Variants of a nanobody against a DUF892 family protein

The target was a DUF892 family protein from Nitrososphaerota, possibly a single domain of it: MTLEEGLELIDNYKKGIEKFLETLPEQSVQLGTEMVKTLTMNAKNEIKNLESIEKALKRPPKYESGLSE

The starting nanobody was: EVQLLESGGGEVQPGGSLRLSCAASGFTFGTLVMSWYRQAPGKQREWVSYINRDGTINYAESVKGRFTISRDNAKNTLYLQMSSLRAEDTAVYYCAKVSYFNYDSNGNYTLAVWGQGTLVTVKP

Here is the predicted structure of the unmutated complex.
Amino acid sequence: MTLEEGLELIDNYKKGIEKFLETLPEQSVQLGTEMVKTLTMNAKNEIKNLESIEKALKRPPKYESGLSE
Amino acid sequence: EVQLLESGGGEVQPGGSLRLSCAASGFTFGTLVMSWYRQAPGKQREWVSYINRDGTINYAESVKGRFTISRDNAKNTLYLQMSSLRAEDTAVYYCAKVSYFNYDSNGNYTLAVWGQGTLVTVKP
């Protein structure tokens, strides 16, 4: 798997979670408010984690001039 | 397609115990939460317990200390161990699976897949 393919998978996964969040309030009667609250928090945290991974993967490799060893 | 099948229901005396099982078949990729709900005659369905993907567990106040949720990932099976059963625990118990990527048989997006339920009757 290339870096470009990995970033594409992360982006598609994020879009799926965003659709989940968009749909979730409509399901509060079926699932109950406690479940909806928990799922909302988990989904938002997952998006934040995925964004952190994307940012890390897009950084150039660290090459420090003058590093001996 | 994901299918859930509950089992283990039956009649039991007050104070008794039962173990419910929920066998998941099909693709279980992306599962966030496995949960138990129950619906007593003439009442709205209520949440009982869940287990998150990360293993975090929670219980409704009415069942804490009496019910234990667990999961066997190798068998794709969710369990509910019920102890100290009371008449008010009489209900049809349902298993639910919540995922980011669920679709029904018509191709419509859905948040949750539900089993058909298993009846628990605690005799008066």
């Amino acid at each position: 798997m290339t870096l470009e393919e990995g970033l594409e998978l992360i982006d598609n996964y994020k879009k799926g979670i965003e659709k989940f969040l968009e749909t979730l309030p409509e399901q509060s009667v079926q699932l109950g408010t406690e479940m909806v609250k928990t799922l909302t928090m988990n989904a938002k945290n997952e998006i934040k984690n995925l964004e952190s991974i994307e940012k890390a993967l897009k950084r150039p490799p660290k090459y420090e001039s003058g590093l001996s060893e | 397609e994901v299918q859930l099948l509950e089992s283990g229901g039956g009649e039991v005396q007050p104070g008794g115990s039962l173990r419910l099982s929920c066998a998941a078949s099909g693709f279980t990729f992306g599962t966030l939460v496995m949960s138990w709900y129950r619906q007593a005659p003439g009442k709205q369905r209520e949440w009982v317990s869940y287990i998150n993907r990360d293993g975090t567990i929670n219980y409704a106040e009415s069942v804490k200390g009496r019910f234990t949720i667990s999961r066997d990932n190798a068998k794709n099976t969710l369990y509910l161990q019920m102890s100290s059963l009371r008449a008010e625990d009489t209900a049809v118990y349902y298993c639910a699976k919540v995922s980011y990527f669920n679709y029904d048989s018509n191709g419509n997006y859905t948040l949750a897949v539900w089993g058909q339920g298993t009846l628990v009757t605690v005799k008066p």

All structures and binding outcomes described here were computed, and none was measured.

The first variant carried p.Arg53Asn in the nanobody's CDR2 loop (numbering is sequential along each chain). Arg53 formed a salt bridge with target Glu46. Predicted binding was about the same as for the starting design, which remained the baseline. Asn53 made no lasting contact, suggesting that the salt bridge contributed little.

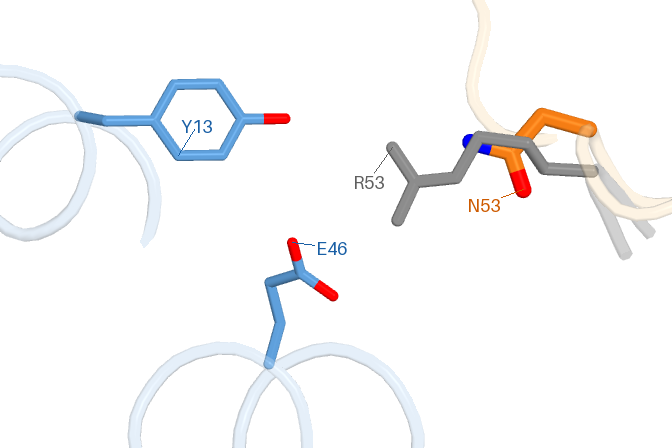
The p.Arg53Asn change beside target Tyr13 and Glu46, with the old side chain in gray, the new one in orange and target residues in blue. Throughout, dashed lines are the polar contacts of just the one model drawn; only those that persist from model to model count as bonds in the text.

In CDR3, p.Tyr109Phe removed the hydroxyl from a ring that lay against target Lys19, Phe20 and Thr23. The change was predicted to impair binding. The complex could not be modelled with confidence, but because the ring was retained, the polar tip appeared to matter.

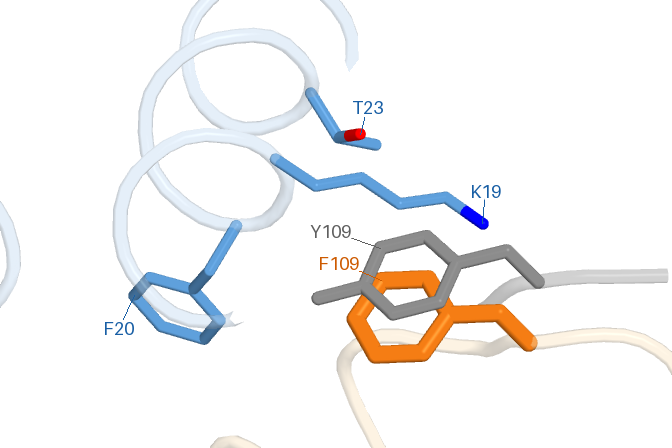
The p.Tyr109Phe change with target Lys19, Phe20 and Thr23.

The change p.Tyr100His replaced a CDR3 residue that touched target Tyr13, Ile17, Phe20, Ala43 and Glu46 and hydrogen-bonded to that glutamate. This variant was expected to be a weaker binder. Its placement on the target was uncertain, though a smaller, more polar ring plausibly suited this largely hydrophobic patch less well.

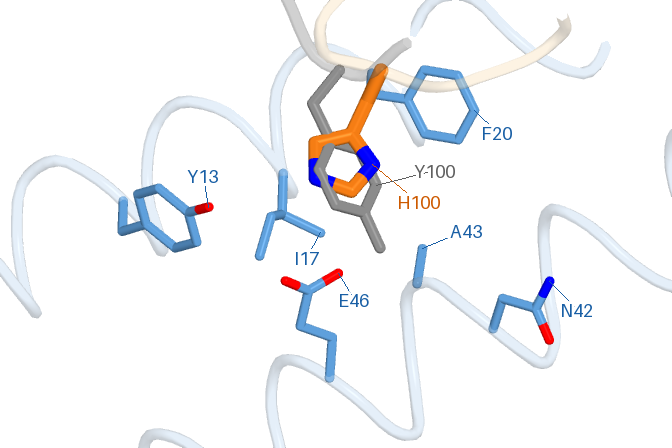
The p.Tyr100His change among target Tyr13, Ile17, Phe20, Asn42, Ala43 and Glu46.

Next, p.Ser99Phe put an aromatic ring in place of a CDR3 serine that only grazed target Phe20. Weaker binding was predicted. No reliable arrangement of the complex emerged, so crowding of the loop was only a possible explanation.

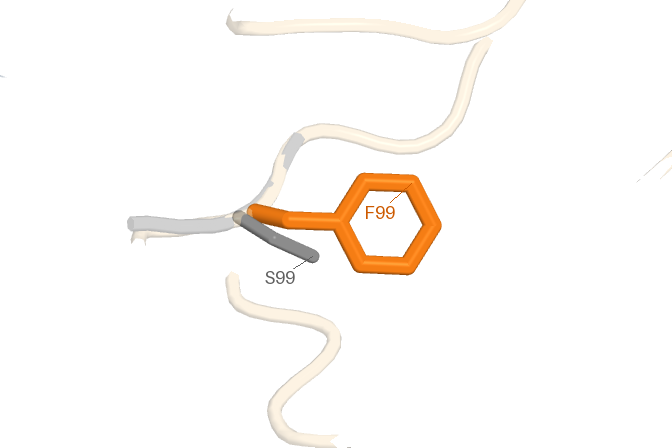
The p.Ser99Phe change, with no target residue near enough to be drawn.

With p.Tyr109Gly, the side chain resting on target Lys19, Phe20 and Thr23 was removed altogether. This was predicted to impair binding. The new contacts could not be established, but glycine presumably gave up that packing and made the loop more flexible.

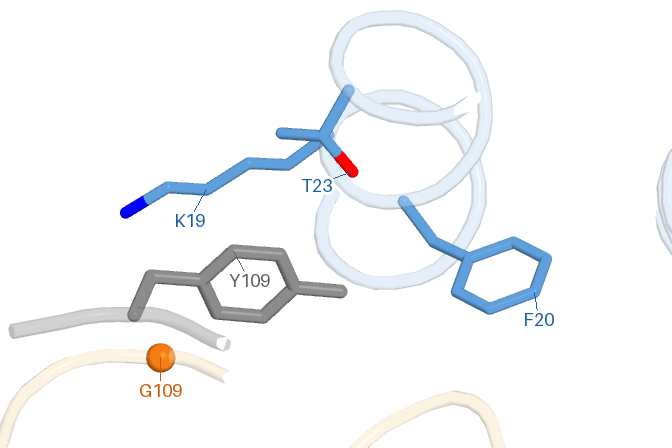
The p.Tyr109Gly change beside target Lys19, Phe20 and Thr23.

The change p.Phe101Leu altered a CDR3 residue whose ring covered target Tyr13 and Gly16. The result was expected to be a weaker binder. No dependable structure was obtained. Glycine leaves a shallow spot on a helix, which a flat ring may have covered better than a branched chain.

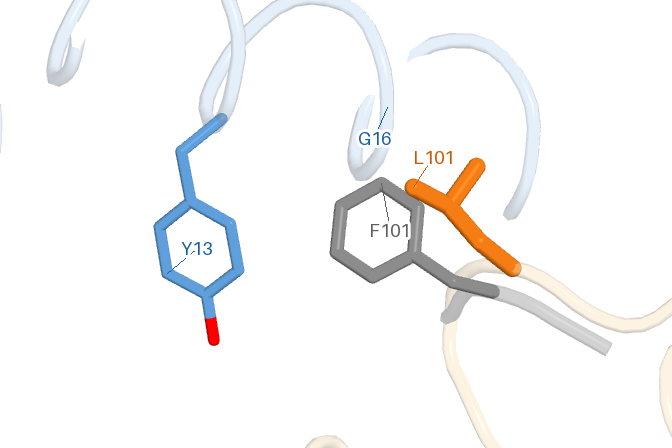
The p.Phe101Leu change with target Tyr13 and Gly16.

In CDR2, p.Asn52Val replaced an asparagine that just brushed target Thr38 and Asn42. Predicted binding was essentially unchanged, and the change was not kept. Valine brushed the same residues, and both side chains were probably too short to engage them.

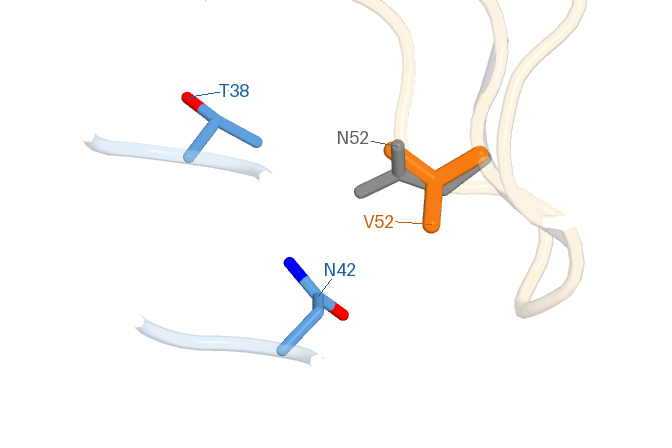
The p.Asn52Val change near target Thr38 and Asn42.

Another variant, p.Ser99Ile, put a branched hydrophobic residue where serine made glancing contact with target Phe20. It was predicted to impair binding severely. There were no trustworthy contacts to explain the size of the loss. Together with the phenylalanine result, it suggested that this position needed a small or polar residue, perhaps to preserve the shape of CDR3.

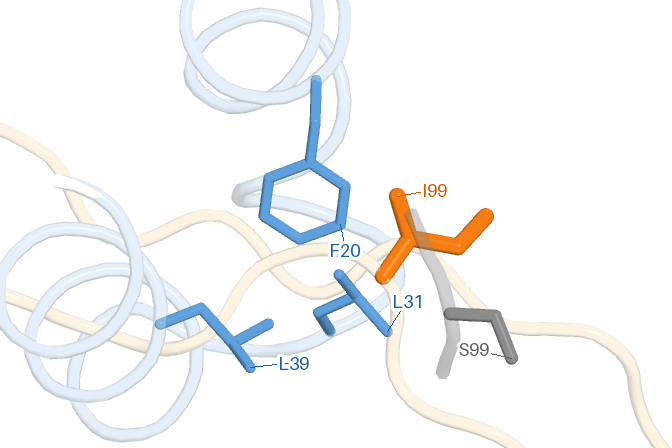
The p.Ser99Ile variant laid onto the baseline's pose, with target Phe20, Leu31 and Leu39.

The change p.Tyr100Met substituted a flexible, nonpolar chain for the ring that spanned target Tyr13, Ile17, Phe20, Ala43 and Glu46. The variant was expected to bind about as well as the baseline and was not carried forward. Met100 kept only target Phe20 and Ala43. Elsewhere, binder Trp47 gained contact with target Glu34, binder Val98 reached target Met35, and binder Asn52 hydrogen-bonded to target Asn42. Binder Leu32 and Val98 left target Phe20, and binder Phe101 left target Gly16. The gains may have offset the losses, and the hydrogen bond to target Glu46 seemed dispensable.

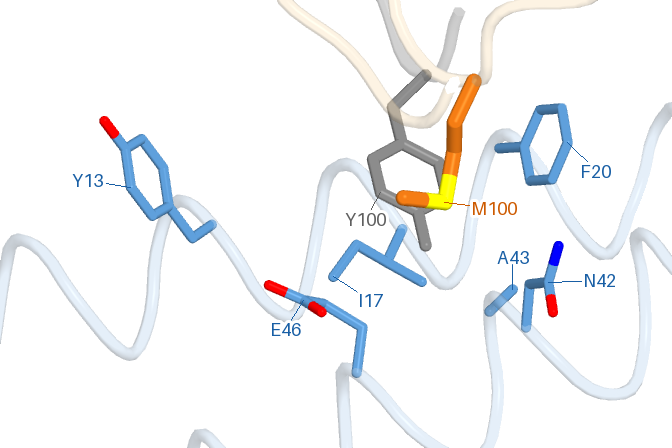
The p.Tyr100Met change among target Tyr13, Ile17, Phe20, Asn42, Ala43 and Glu46.

With p.Asn52Gln, the amide side chain that skimmed target Thr38 and Asn42 grew by one methylene group. This was predicted to improve binding, and the variant became the baseline. Gln52 formed a hydrogen bond with target Asn42, probably because the extra length brought the two amides within easy reach.

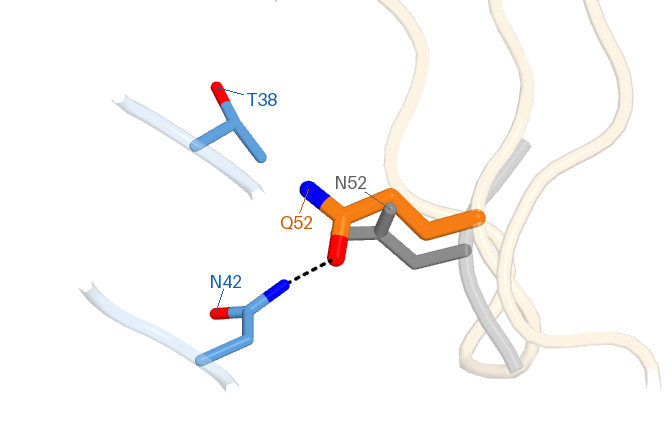
The p.Asn52Gln change near target Thr38 and Asn42.

On the Gln52 baseline, p.Phe101Leu again replaced the ring lying over target Tyr13 and Gly16. A weaker binder was expected. Leu101 had no stable contact with the target, and neighbouring binder Tyr100 lost its hydrogen bond to target Glu46. The ring may therefore have steadied its neighbour as well as supplying its own packing.

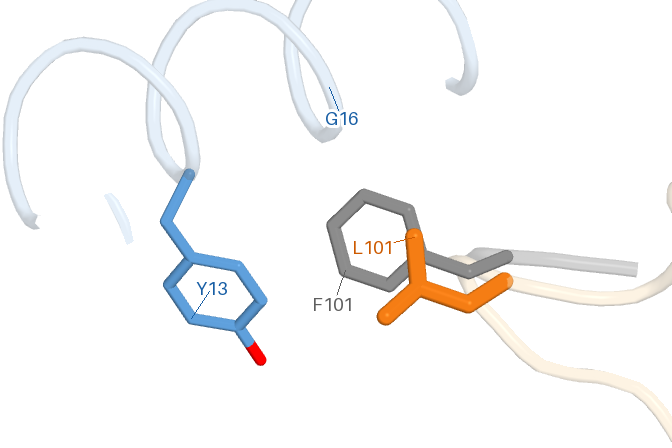
The p.Phe101Leu change beside target Tyr13 and Gly16.

The change p.Tyr109Arg introduced a long, charged side chain where tyrosine met target Lys19, Phe20 and Thr23. It was predicted to leave binding much as it was, and tyrosine was retained. Arg109 lay along target Lys19 and hydrogen-bonded to the backbone of target Gly16, while binder Val33 picked up contact with target Leu39. Set beside phenylalanine and glycine, arginine suggested that the position called for length combined with a polar end.

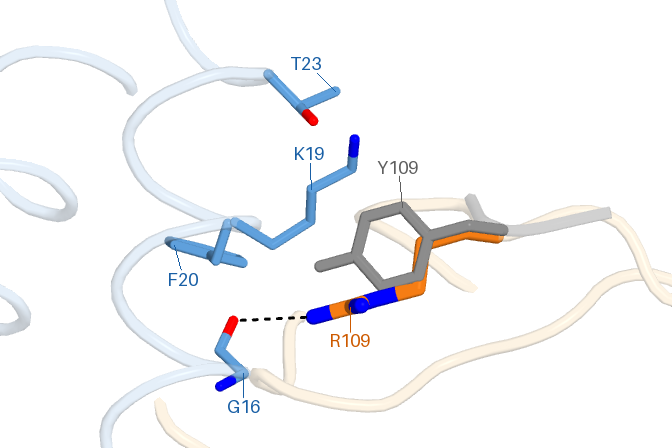
The p.Tyr109Arg change with target Gly16, Lys19, Phe20 and Thr23.

Near the start of CDR3, p.Val98Ile enlarged a residue that sat against target Phe20 and Leu39. The variant was expected to be a stronger binder and became the baseline, with Gln52 retained. Ile98 kept those contacts and also reached target Met35. The added carbon likely filled hydrophobic space while preserving the branching of valine.

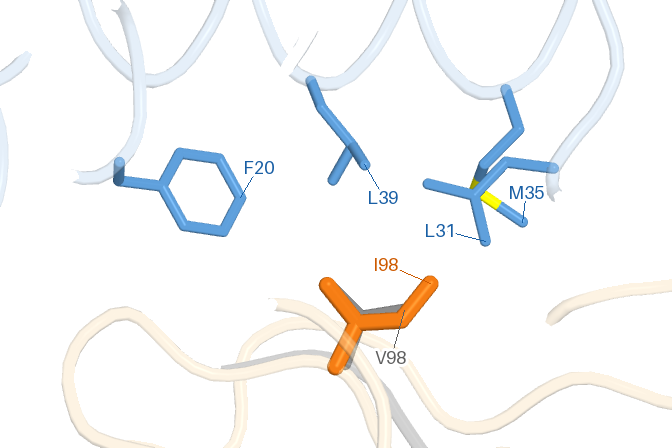
The p.Val98Ile change among target Phe20, Leu31, Met35 and Leu39.

Farther along CDR3, p.Leu111Pro replaced a leucine in contact with target Phe20, Thr23, Leu24 and Gln27. It was predicted to improve binding and joined Gln52 and Ile98 in the baseline. Pro111 touched the same residues, and binder Ala112 now met target Leu31. Binder Val33, however, lost target Met35, and binder Gln52 lost its hydrogen bond to target Asn42. The contacts alone did not explain the gain, but proline may have stiffened the loop in a suitable shape.

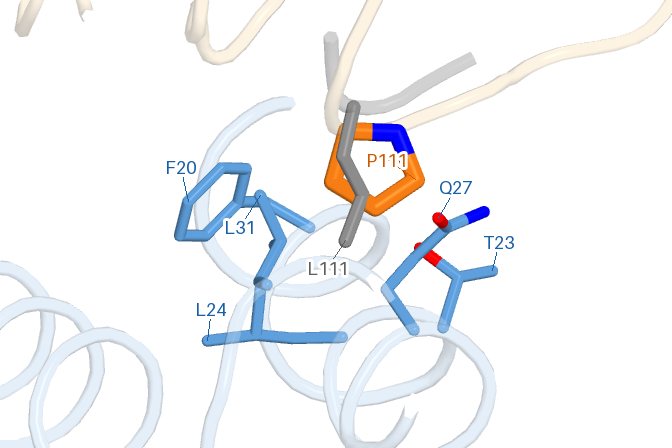
The p.Leu111Pro change with target Phe20, Thr23, Leu24, Gln27 and Leu31.

At the same position, p.Pro111Trp put an indole where proline nestled against target Phe20, Thr23, Leu24 and Gln27. This variant was expected to be a much weaker binder. Trp111 kept all but target Leu24 and added a hydrogen bond to target Thr23. Binder Val33 regained target Met35, while binder Ala112 parted from target Leu31. Extra bulk and the loss of proline's constraint probably outweighed the new contacts.

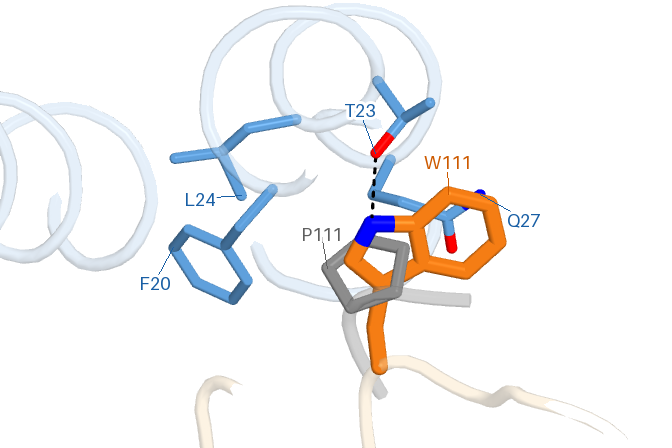
The p.Pro111Trp change beside target Phe20, Thr23, Leu24 and Gln27.

The change p.Tyr100Arg placed a positive charge where tyrosine contacted target Tyr13, Ile17, Phe20, Ala43 and Glu46. It was predicted to impair binding greatly. Arg100 touched target Ile17 and Phe20 and formed a salt bridge with target Glu46, which binder Arg53 no longer engaged. Binder Phe101 lost target Tyr13 and Gly16, although binder Val33 regained target Met35. One salt bridge had apparently replaced another at the cost of packing, in keeping with a site that tolerated nonpolar methionine better than histidine.

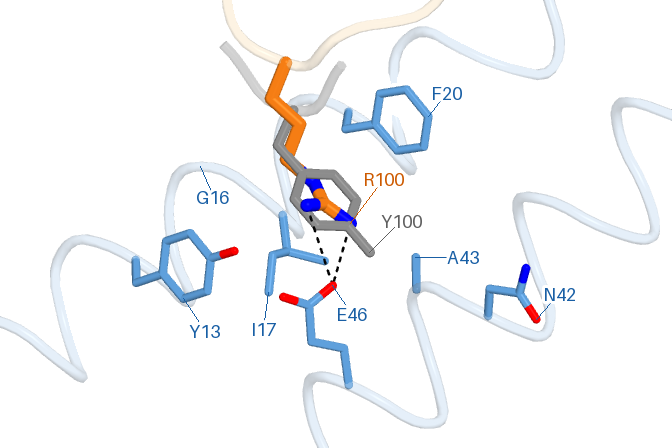
The p.Tyr100Arg change among target Tyr13, Gly16, Ile17, Phe20, Asn42, Ala43 and Glu46.

On the baseline carrying Gln52, Ile98 and Pro111, p.Phe101Leu exchanged the ring on target Tyr13 and Gly16 for an aliphatic chain. Once more it was predicted to impair binding. Leu101 found no persistent partner, supporting the inference that this surface preferred a flat ring.

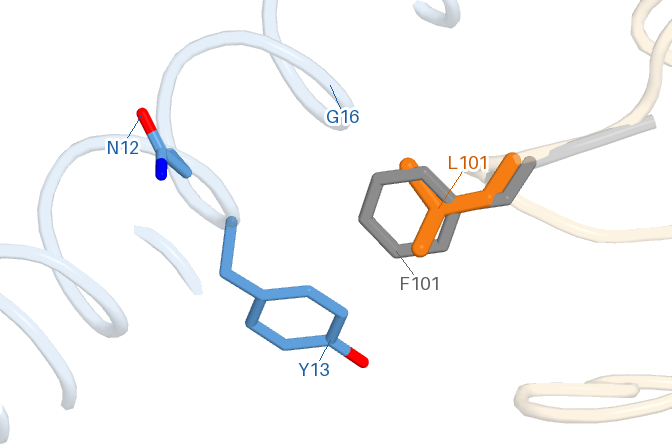
The p.Phe101Leu change with target Asn12, Tyr13 and Gly16.

The best design combined p.Asn52Gln, p.Val98Ile and p.Leu111Pro. Its interface was modelled with confidence, and it was expected to be a much stronger binder than the starting nanobody.

Its sequence was: EVQLLESGGGEVQPGGSLRLSCAASGFTFGTLVMSWYRQAPGKQREWVSYIQRDGTINYAESVKGRFTISRDNAKNTLYLQMSSLRAEDTAVYYCAKISYFNYDSNGNYTPAVWGQGTLVTVKP

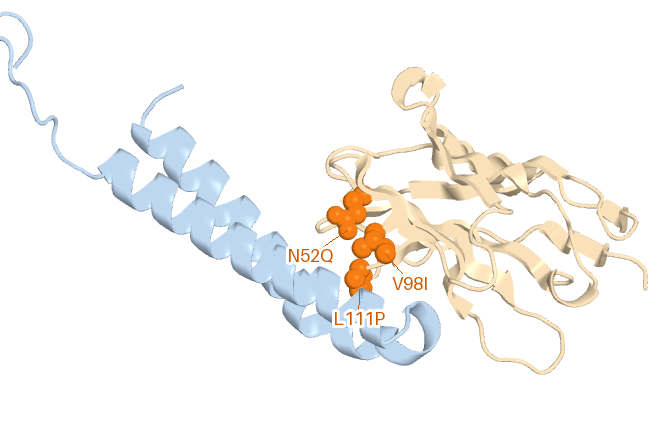
The whole final complex, with the target in pale blue, the binder in pale orange and the side chains that differ from the start as orange spheres.

Overall, the predictions favored a binder whose CDR3 covered the hydrophobic helical surface around target Phe20. That meant isoleucine at binder position 98 to reach target Met35 and Leu39, phenylalanine at 101 over target Tyr13 and Gly16, and compact proline at 111 beside target Leu24. Binder position 100 suited tyrosine and tolerated methionine, while 109 suited a long side chain with a polar end, either tyrosine or arginine. Glutamine was favored at binder position 52, although its hydrogen bond did not persist. Framework Tyr37, Tyr50 and Trp114 of the binder extended the interface over target Leu31 and Met35 but were never varied.

The predictions disfavored bulky hydrophobic residues at binder position 99, histidine or arginine at 100, leucine at 101, phenylalanine or glycine at 109, and tryptophan at 111. A new hydrogen bond or salt bridge did not improve predicted binding when it came with a loss of close hydrophobic packing.